Engineer: The target is a DUF2283 domain-containing protein from the DPANN group, possibly just one domain of it: MKTKNLIYNGIGKGVWNYDLKHDILLLKVKNLLYEKSVDIDDYTIHFDPGGLTMGLEIEDASKVLDVSKEALRQISFFRYDILIKGGRIQIKILLLTKSRNKELKLQQDIERVLEQEQTALEVSCSTK

The starting binder is a nanobody: QVQLVESGGGSVQAGGSLRLSCAASGRTVSDFSVAWFRQAPGKERENVAVILRGRGRTYYAESVKGRFTISRDNAKNTVYLQMNSLKPEDTAVYYCAARLSKFVSSDPEEYVQYWGQGTQVTVSS

Predicted starting complex, target first:
């Protein structure tokens, strides 16, 4: 069965889904149109026509986020901030989840050089 | 608009091989995760292989592991399904499907944006 949690990232109600078998995490904002994507390492970022992020996918999610797969099945909140500037991308991720009945706060802050010119969009999340 | 055109289907004896092609137009095929599905008469459509967007990691159904290989040729904008050691149980209509998402879920059709027309594969004993 699908577990559907309404998760807000500052621009709309979000949903998440976790593929336990393949260790892939999907964070998505409902009702935004797709325009383009950027693939970087284990991340894929989807954008709408206005430059707002509509989705974030993470391969090898338990390893990338350094957390158990079980915790990724119990996400209660997520936020991400993406900045693309000067050929570089910065991704900041905040997840709240539970493990062994304890709430966990997961934070990641990564920066990468874009290997291919995928976008000239400058994207800032509404929380900042 | 993205169009997907399958080819390479046909009839073959058990133990034989076929290579299916899924030629994409409109957009670069590596901008999608491409999956092969099959549907035998009276059965639900099942995902047999997927090649993910970007880096191109691959995943297979247990029933075809070791026999089928999915691959991508970006220069020809085409995804292939090499099917070896074919069995009568592999008889089905095979569809390629393009997805924007990497997500491989228990409901794999949820994320499909474009379908090909399908190509028949028949394996006789």
């Amino acid at each position: 069965m699908k577990t559907k949690n309404l998760i807000y990232n500052g621009i709309g109600k979000g949903v998440w889904n976790y593929d336990l078998k393949h260790d892939i995490l999907l964070l998505k904002v409902k009702n935004l149109l797709y325009e383009k994507s950027v693939d970087i390492d284990d991340y894929t970022i989807h954008f709408d026509p206005g430059g707002l992020t509509m989705g974030l996918e993470i391969e090898d999610a338990s390893k990338v986020l350094d957390v158990s797969k079980e915790a990724l099945r119990q996400i209660s909140f997520f936020r991400y901030d993406i900045l693309i500037k000067g050929g570089r991308i910065q991704i900041k991720i905040l997840l709240l989840t539970k493990s062994r009945n304890k709430e966990l706060k997961l934070q990641q802050d990564i920066e990468r050089v874009l290997e291919q010119e995928q976008t000239a969009l400058e994207v800032s999340c509404s929380t900042k | 608009q993205v169009q997907l055109v399958e080819s390479g289907g046909g009839s073959v004896q058990a133990g034989g091989s076929l290579r299916l092609s899924c030629a994409a137009s409109g957009r670069t095929v590596s901008d999608f995760s491409v999956a092969w599905f099959r549907q035998a008469p009276g059965k639900e459509r099942e995902n047999v292989a997927v090649i993910l967007r970007g880096r191109g990691r691959t995943y297979y159904a247990e029933s075809v592991k070791g026999r089928f290989t999915i691959s991508r040729d970006n220069a020809k904008n085409t995804v292939y399904l090499q099917m070896n050691s074919l069995k009568p149980e592999d008889t089905a209509v095979y569809y390629c499907a393009a997805r924007l998402s990497k997500f491989v879920s228990s409901d794999p059709e949820e994320y499909v944006q474009y379908w090909g027309q399908g190509t028949q594969v028949t394996v006789s004993s």

How does it sit?

Analyst: All structures and outcomes here are computed, with no binding measured. Numbering runs sequentially along each chain. The binder's CDR3 lies across the target's strands: Lys102 pairs with target Glu59 and hydrogen-bonds to Thr44, Phe103 rests on target Ile24 and Leu26, and Leu100 meets target Tyr34. In CDR2, Arg53, Arg55 and Arg57 form salt bridges with an acidic patch of target Asp39, Asp42, Glu59 and Asp60.

Engineer: Take binder Lys102→Phe. Does predicted binding drop?

Analyst: Yes, it drops sharply. Lysine offers a salt bridge to target Glu59 and a side-chain hydrogen bond to Thr44. Phenylalanine can supply neither, which may explain why the mutant has no reliable placement on the target.

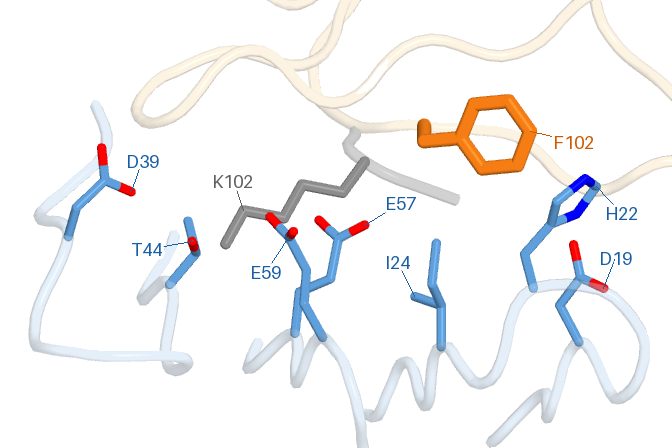
Lys102→Phe near target Thr44, Glu57 and Glu59, with the old side chain gray, the new one orange and target residues blue. In every panel, a dashed line is a polar contact in that particular model; only those that persist from model to model count as bonds in the text.

Engineer: Does Gly54→Glu in CDR2 make it bind better?

Analyst: No, it is predicted to bind worse. Glycine only grazes target Asp39, while glutamate presses a negative charge against it, so repulsion is a likely cause. Binder Arg57 also loses its salt bridge to target Asp60.

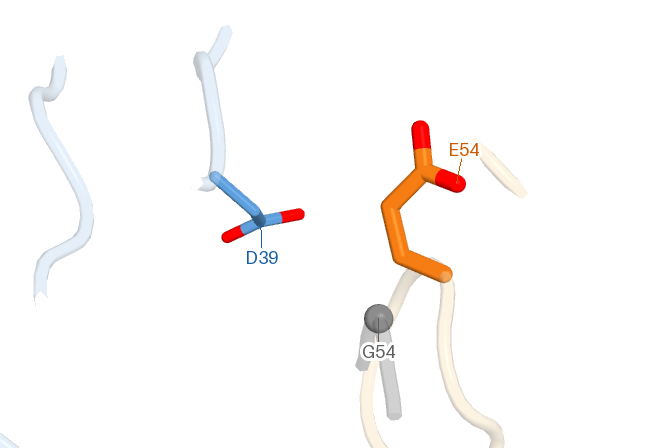
Gly54→Glu beside target Asp39.

Engineer: How does Leu100→Met in CDR3 compare with the parent sequence, our best so far?

Analyst: It probably matches the parent. Both hydrophobic side chains lie against target Tyr34, and the more flexible methionine finds no additional partner.

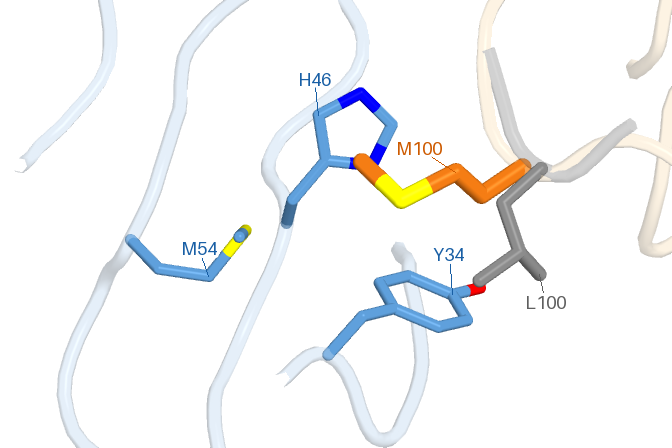
Leu100→Met with target Tyr34, His46 and Met54.

Engineer: What's the outcome of Phe103→Ile with Glu110→Arg, both in CDR3?

Analyst: A predicted improvement, and both changes carry forward. Isoleucine keeps the ring's contacts with target Asn17, Asp19, Ile24 and Leu26, though this model loses the Tyr18 contact and a backbone bond to Glu57. Position 110 goes from brushing target Lys2 to brushing Asn17. Binder Ser105 and Tyr111 gain hydrogen bonds to target Asp19 and Asn17, respectively. Neither change can take the credit alone.

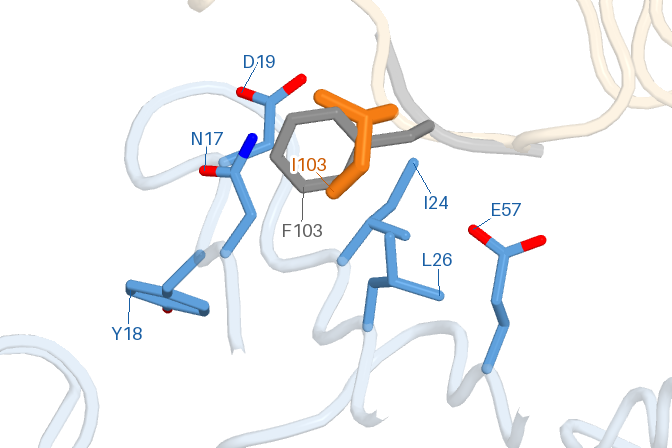
Phe103→Ile among target Asn17, Asp19, Ile24 and Leu26.

Engineer: Is the mutant with Arg57→Glu and Ser105→Asn a poorer binder than this parent?

Analyst: Yes, far poorer in the prediction, and its pose shifts. Arg57's salt bridges to target Glu59 and Asp60 vanish, with glutamate finding no lasting partner. Ser105 hydrogen-bonds to target Asp19, whereas asparagine hardly reaches it. An acid facing acids and a lost CDR3 anchor could both contribute.

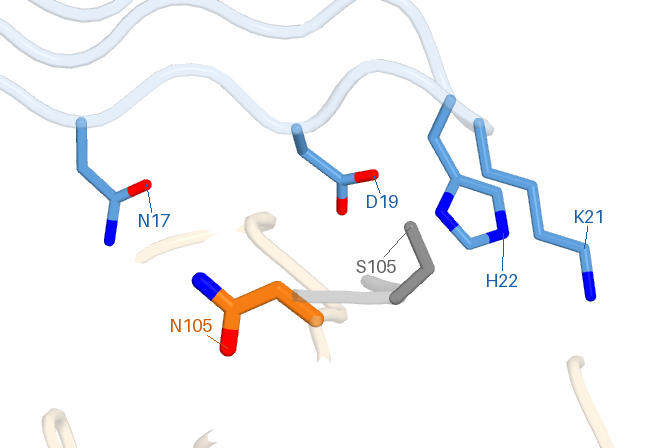
Ser105→Asn near target Asn17 and Asp19.

Engineer: Good or bad for binding: Ile103→His?

Analyst: Bad, by the prediction. Histidine touches the same target residues and adds a backbone bond to Glu57, but binder Ser101 loses its hydrogen bond to that glutamate, and Tyr111 its bond to target Asn17. A polar ring may suit target Ile24 and Leu26 less well.

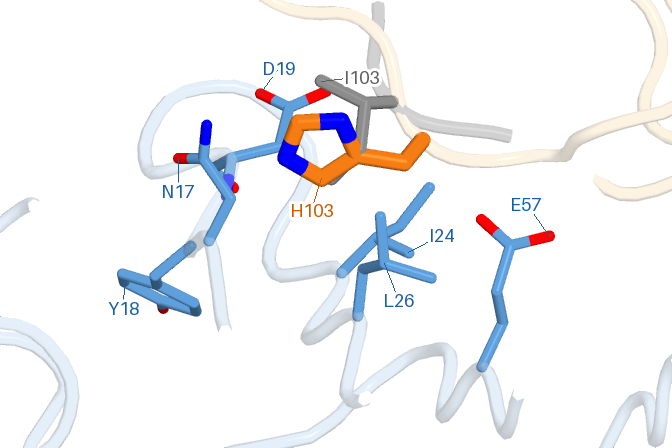
Ile103→His beside target Ile24, Leu26 and Glu57.

Engineer: With Gly54→Pro, does binding drop?

Analyst: No, it is expected to hold steady, so the parent stays. Proline leans on target Asp39 where glycine scarcely touches it. Binder Arg53 gains contacts with target Ser37, while Arg55 and Arg57 each lose a salt bridge. Set beside the glutamate result, this suggests charge matters more here than a little bulk.

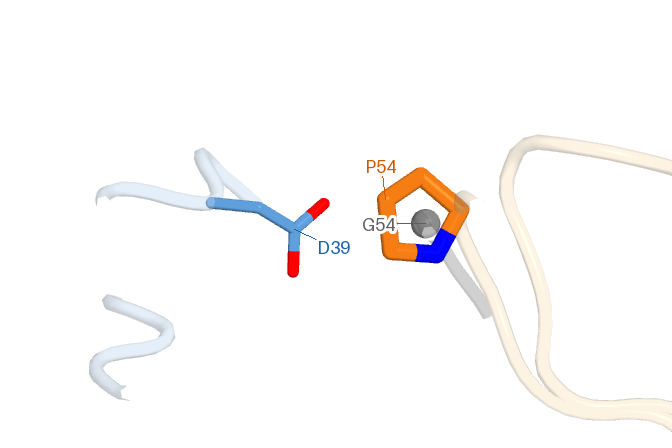
Gly54→Pro beside target Asp39.

Engineer: Does Ile103→Leu strengthen binding?

Analyst: No, predicted binding weakens. Leucine still covers target Ile24 and Leu26 but loses Asp19, and binder Tyr111 again loses its bond to target Asn17. These side chains are isomers, so isoleucine's branching close to the backbone seems to fit better.

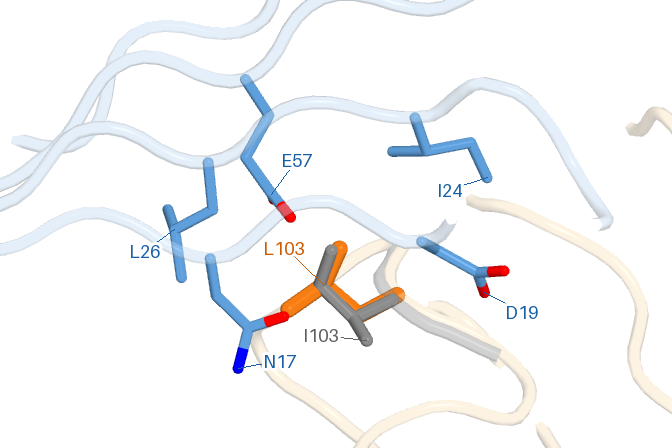
Ile103→Leu near target Asp19, Ile24 and Leu26.

Engineer: How does Arg57→Lys with Lys102→Tyr compare with the parent?

Analyst: It probably underperforms by a wide margin, with no dependable pose. Position 57 stays positive, but tyrosine cannot reproduce Lys102's salt bridge to target Glu59. The earlier phenylalanine result points to position 102, though this pair doesn't isolate it.

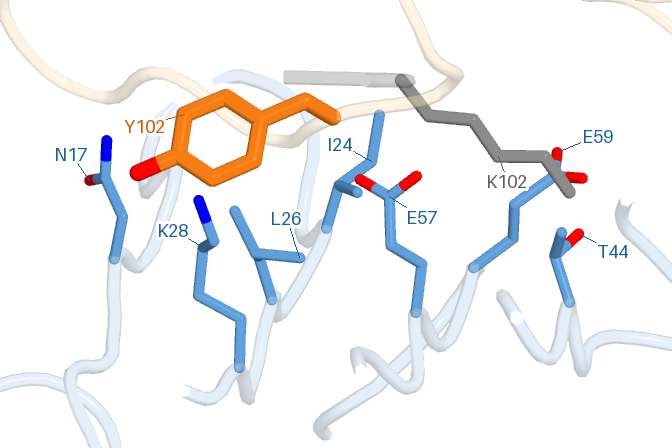
Lys102→Tyr laid onto the earlier design's pose, near target Thr44, Glu57 and Glu59.

Engineer: What's the outcome of Arg55→Tyr?

Analyst: A reduction in predicted binding. This CDR2 arginine pairs with Asp42 in a target loop, while neutral tyrosine merely skims Asp41. The missing charge pair is the simplest explanation.

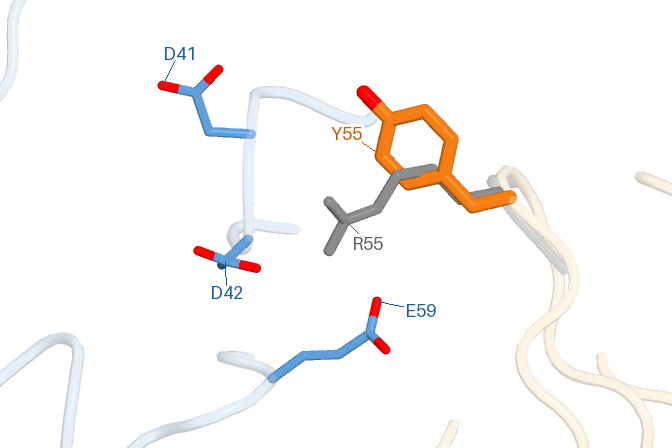
Arg55→Tyr near target Asp41, Asp42 and Glu59.

Engineer: Is the Leu100→Phe mutant a poorer binder than the parent?

Analyst: No, it is predicted to be a better one and becomes the parent. Leucine reaches only target Tyr34, while phenylalanine also meets His46 and Met54. A broad ring apparently covers this patch in a way methionine doesn't. Binder Lys102 also gains a salt bridge to target Asp39, and Ser106 a backbone bond to target Asn17.

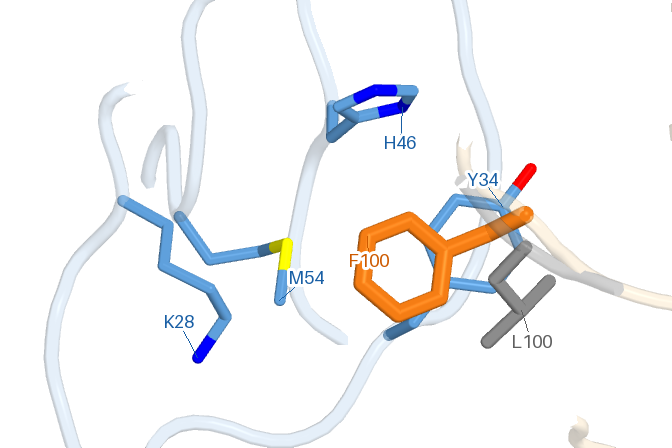
Leu100→Phe with target Tyr34, His46 and Met54.

Engineer: Good or bad: Phe100→Ser with Tyr111→Asn?

Analyst: Bad, as modelled. Serine keeps target Tyr34 but gives up His46 and Met54. Asparagine makes no persistent contact, where Tyr111 bonds to target Asn17 and rests on Leu26. Both changes shrink the contact surface, and their effects can't be separated.

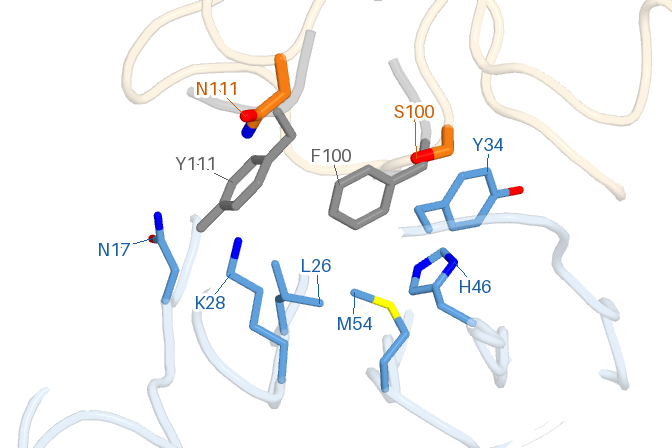
Phe100→Ser and Tyr111→Asn with target Asn17, Leu26, Tyr34, His46 and Met54.

Engineer: With Lys102→Tyr and Ile103→Lys, does binding drop?

Analyst: Yes, predicted binding drops steeply, and no convincing pose emerges. Tyrosine removes the charge that pairs with target Asp39 and Glu59. A lysine one position along doesn't rescue it, perhaps because it replaces the side chain covering hydrophobic target Ile24 and Leu26.

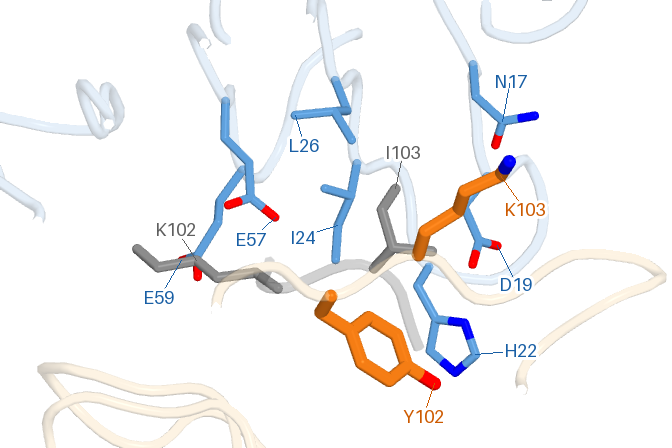
Lys102→Tyr and Ile103→Lys near target Ile24, Leu26, Glu57 and Glu59.

Engineer: Does Arg53→Thr with Phe100→Leu improve binding?

Analyst: No, it is computed to bind worse. Threonine turns the salt bridge with target Asp39 into a hydrogen bond, and leucine loses target His46 and Met54. Undoing the favorable phenylalanine change could be enough, so threonine's effect is uncertain.

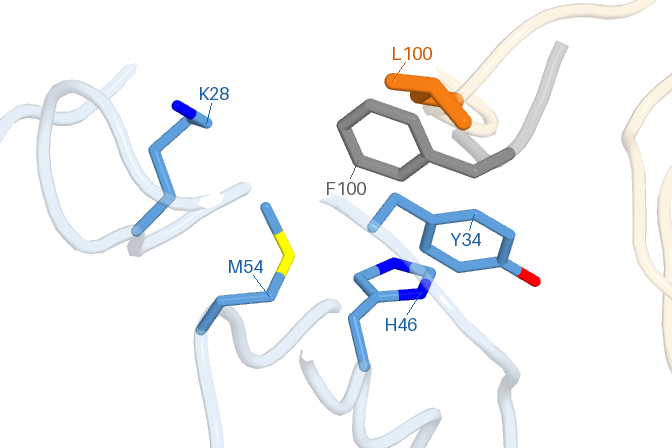
Phe100→Leu with target Tyr34, His46 and Met54.

Engineer: How does Arg57→Gln with Tyr111→Asp compare with the parent?

Analyst: It probably matches it, and neither change is kept. Glutamine loses the salt bridges to target Glu59 and Asp60, and aspartate has only a faint hold on target Asn17, Leu26 and Lys28. Binder Phe32 and Phe100 pick up target Tyr34 and Leu26, respectively, but the contacts don't fully explain the tie. It suggests neither Arg57 nor Tyr111 is indispensable.

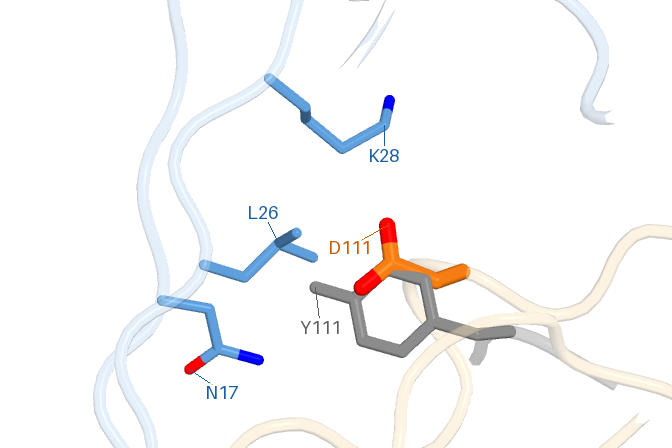
Tyr111→Asp near target Asn17, Leu26 and Lys28.

Engineer: What's the outcome of Leu52→Glu?

Analyst: A predicted reduction. In the parent, this CDR2 leucine only grazes target Glu59. Glutamate brings a matching charge close to it, so repulsion is plausible, as at binder position 54.

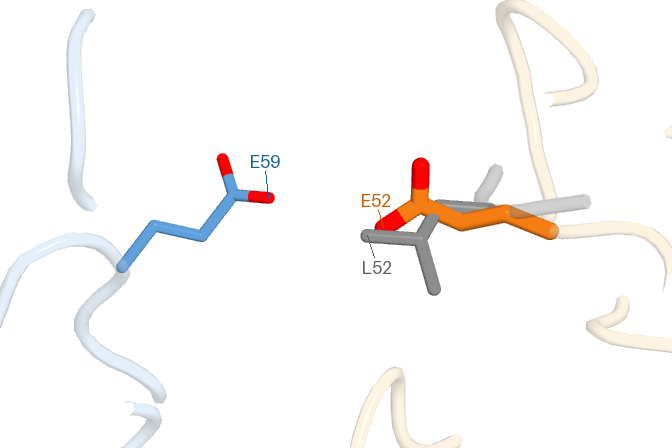
Leu52→Glu beside target Glu59.

Engineer: Is the Ser101→Leu mutant a poorer binder than the parent?

Analyst: No, it is predicted to be equivalent, and serine stays. Leucine trades a hydrogen bond to target Glu57 for packing against Leu26, His46 and Glu57, while binder Ser105 loses its bonds to target Asp19. The gains and losses may cancel.

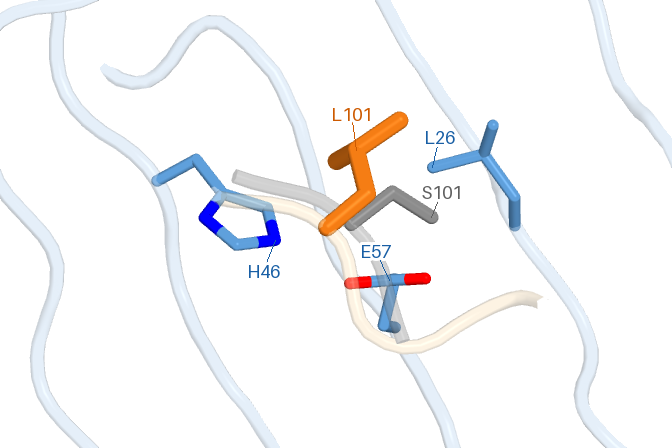
Ser101→Leu among target Leu26, His46 and Glu57.

Engineer: Good or bad: Ser106→Pro in CDR3?

Analyst: Good, according to the prediction, and it is kept. Serine bonds to target Asn17 and touches Asp19, while proline has no stable target contact. Binder Arg53 and Arg57 gain packing on target Thr44 and Glu59, respectively, but Lys102 loses its bridge to Asp39. The contacts don't account for the improvement. Proline may stiffen the loop in a useful shape.

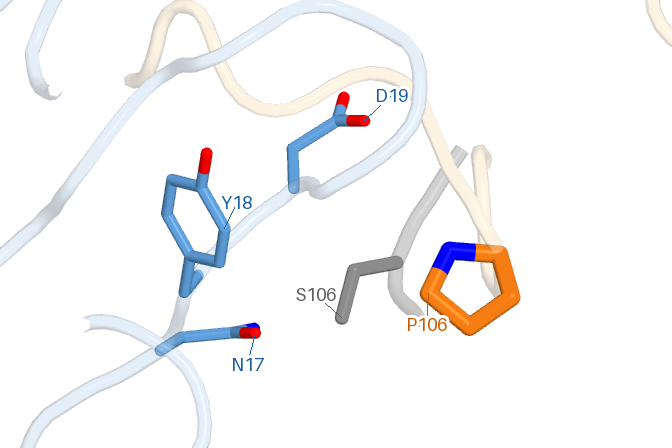
Ser106→Pro near target Asn17, Tyr18 and Asp19.

Engineer: Which design is best overall?

Analyst: The one carrying Leu100→Phe, Phe103→Ile, Ser106→Pro and Glu110→Arg. It is predicted to bind far better than the start, with a confidently modelled interface.

Its sequence is: QVQLVESGGGSVQAGGSLRLSCAASGRTVSDFSVAWFRQAPGKERENVAVILRGRGRTYYAESVKGRFTISRDNAKNTVYLQMNSLKPEDTAVYYCAARFSKIVSPDPERYVQYWGQGTQVTVSS

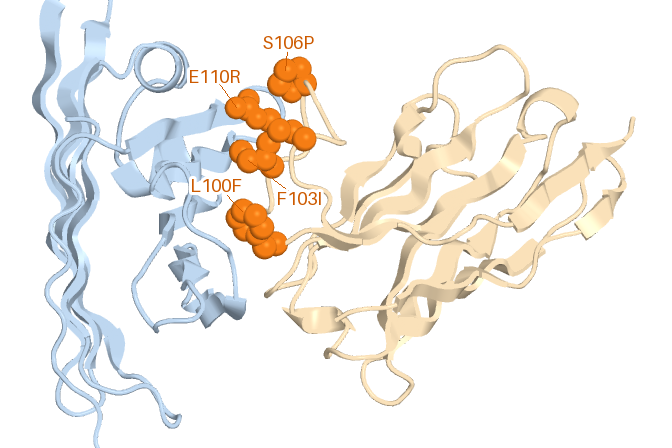
The whole final complex, with the target pale blue, the binder pale orange and side chains that differ from the start as orange spheres.

Engineer: So what does this target want from a binder?

Analyst: The predictions favor a CDR3 with lysine at 102 for target Thr44 and Glu59, isoleucine at 103 over target Ile24 and Leu26, and phenylalanine at 100 across target Tyr34, His46 and Met54. Binder Val104 and Ser105 hydrogen-bond to target Asp19, and proline is favored at 106 despite lacking a steady contact. Arg110 comes along with Ile103, so its own value is unknown.

In CDR2, they favor positive charge facing the acidic patch, most clearly Arg55 near target Asp42. Binder positions 57, 101 and 111 appear more forgiving. They disfavor glutamate at binder positions 52 and 54, histidine or leucine at 103, and above all an aromatic ring in place of Lys102.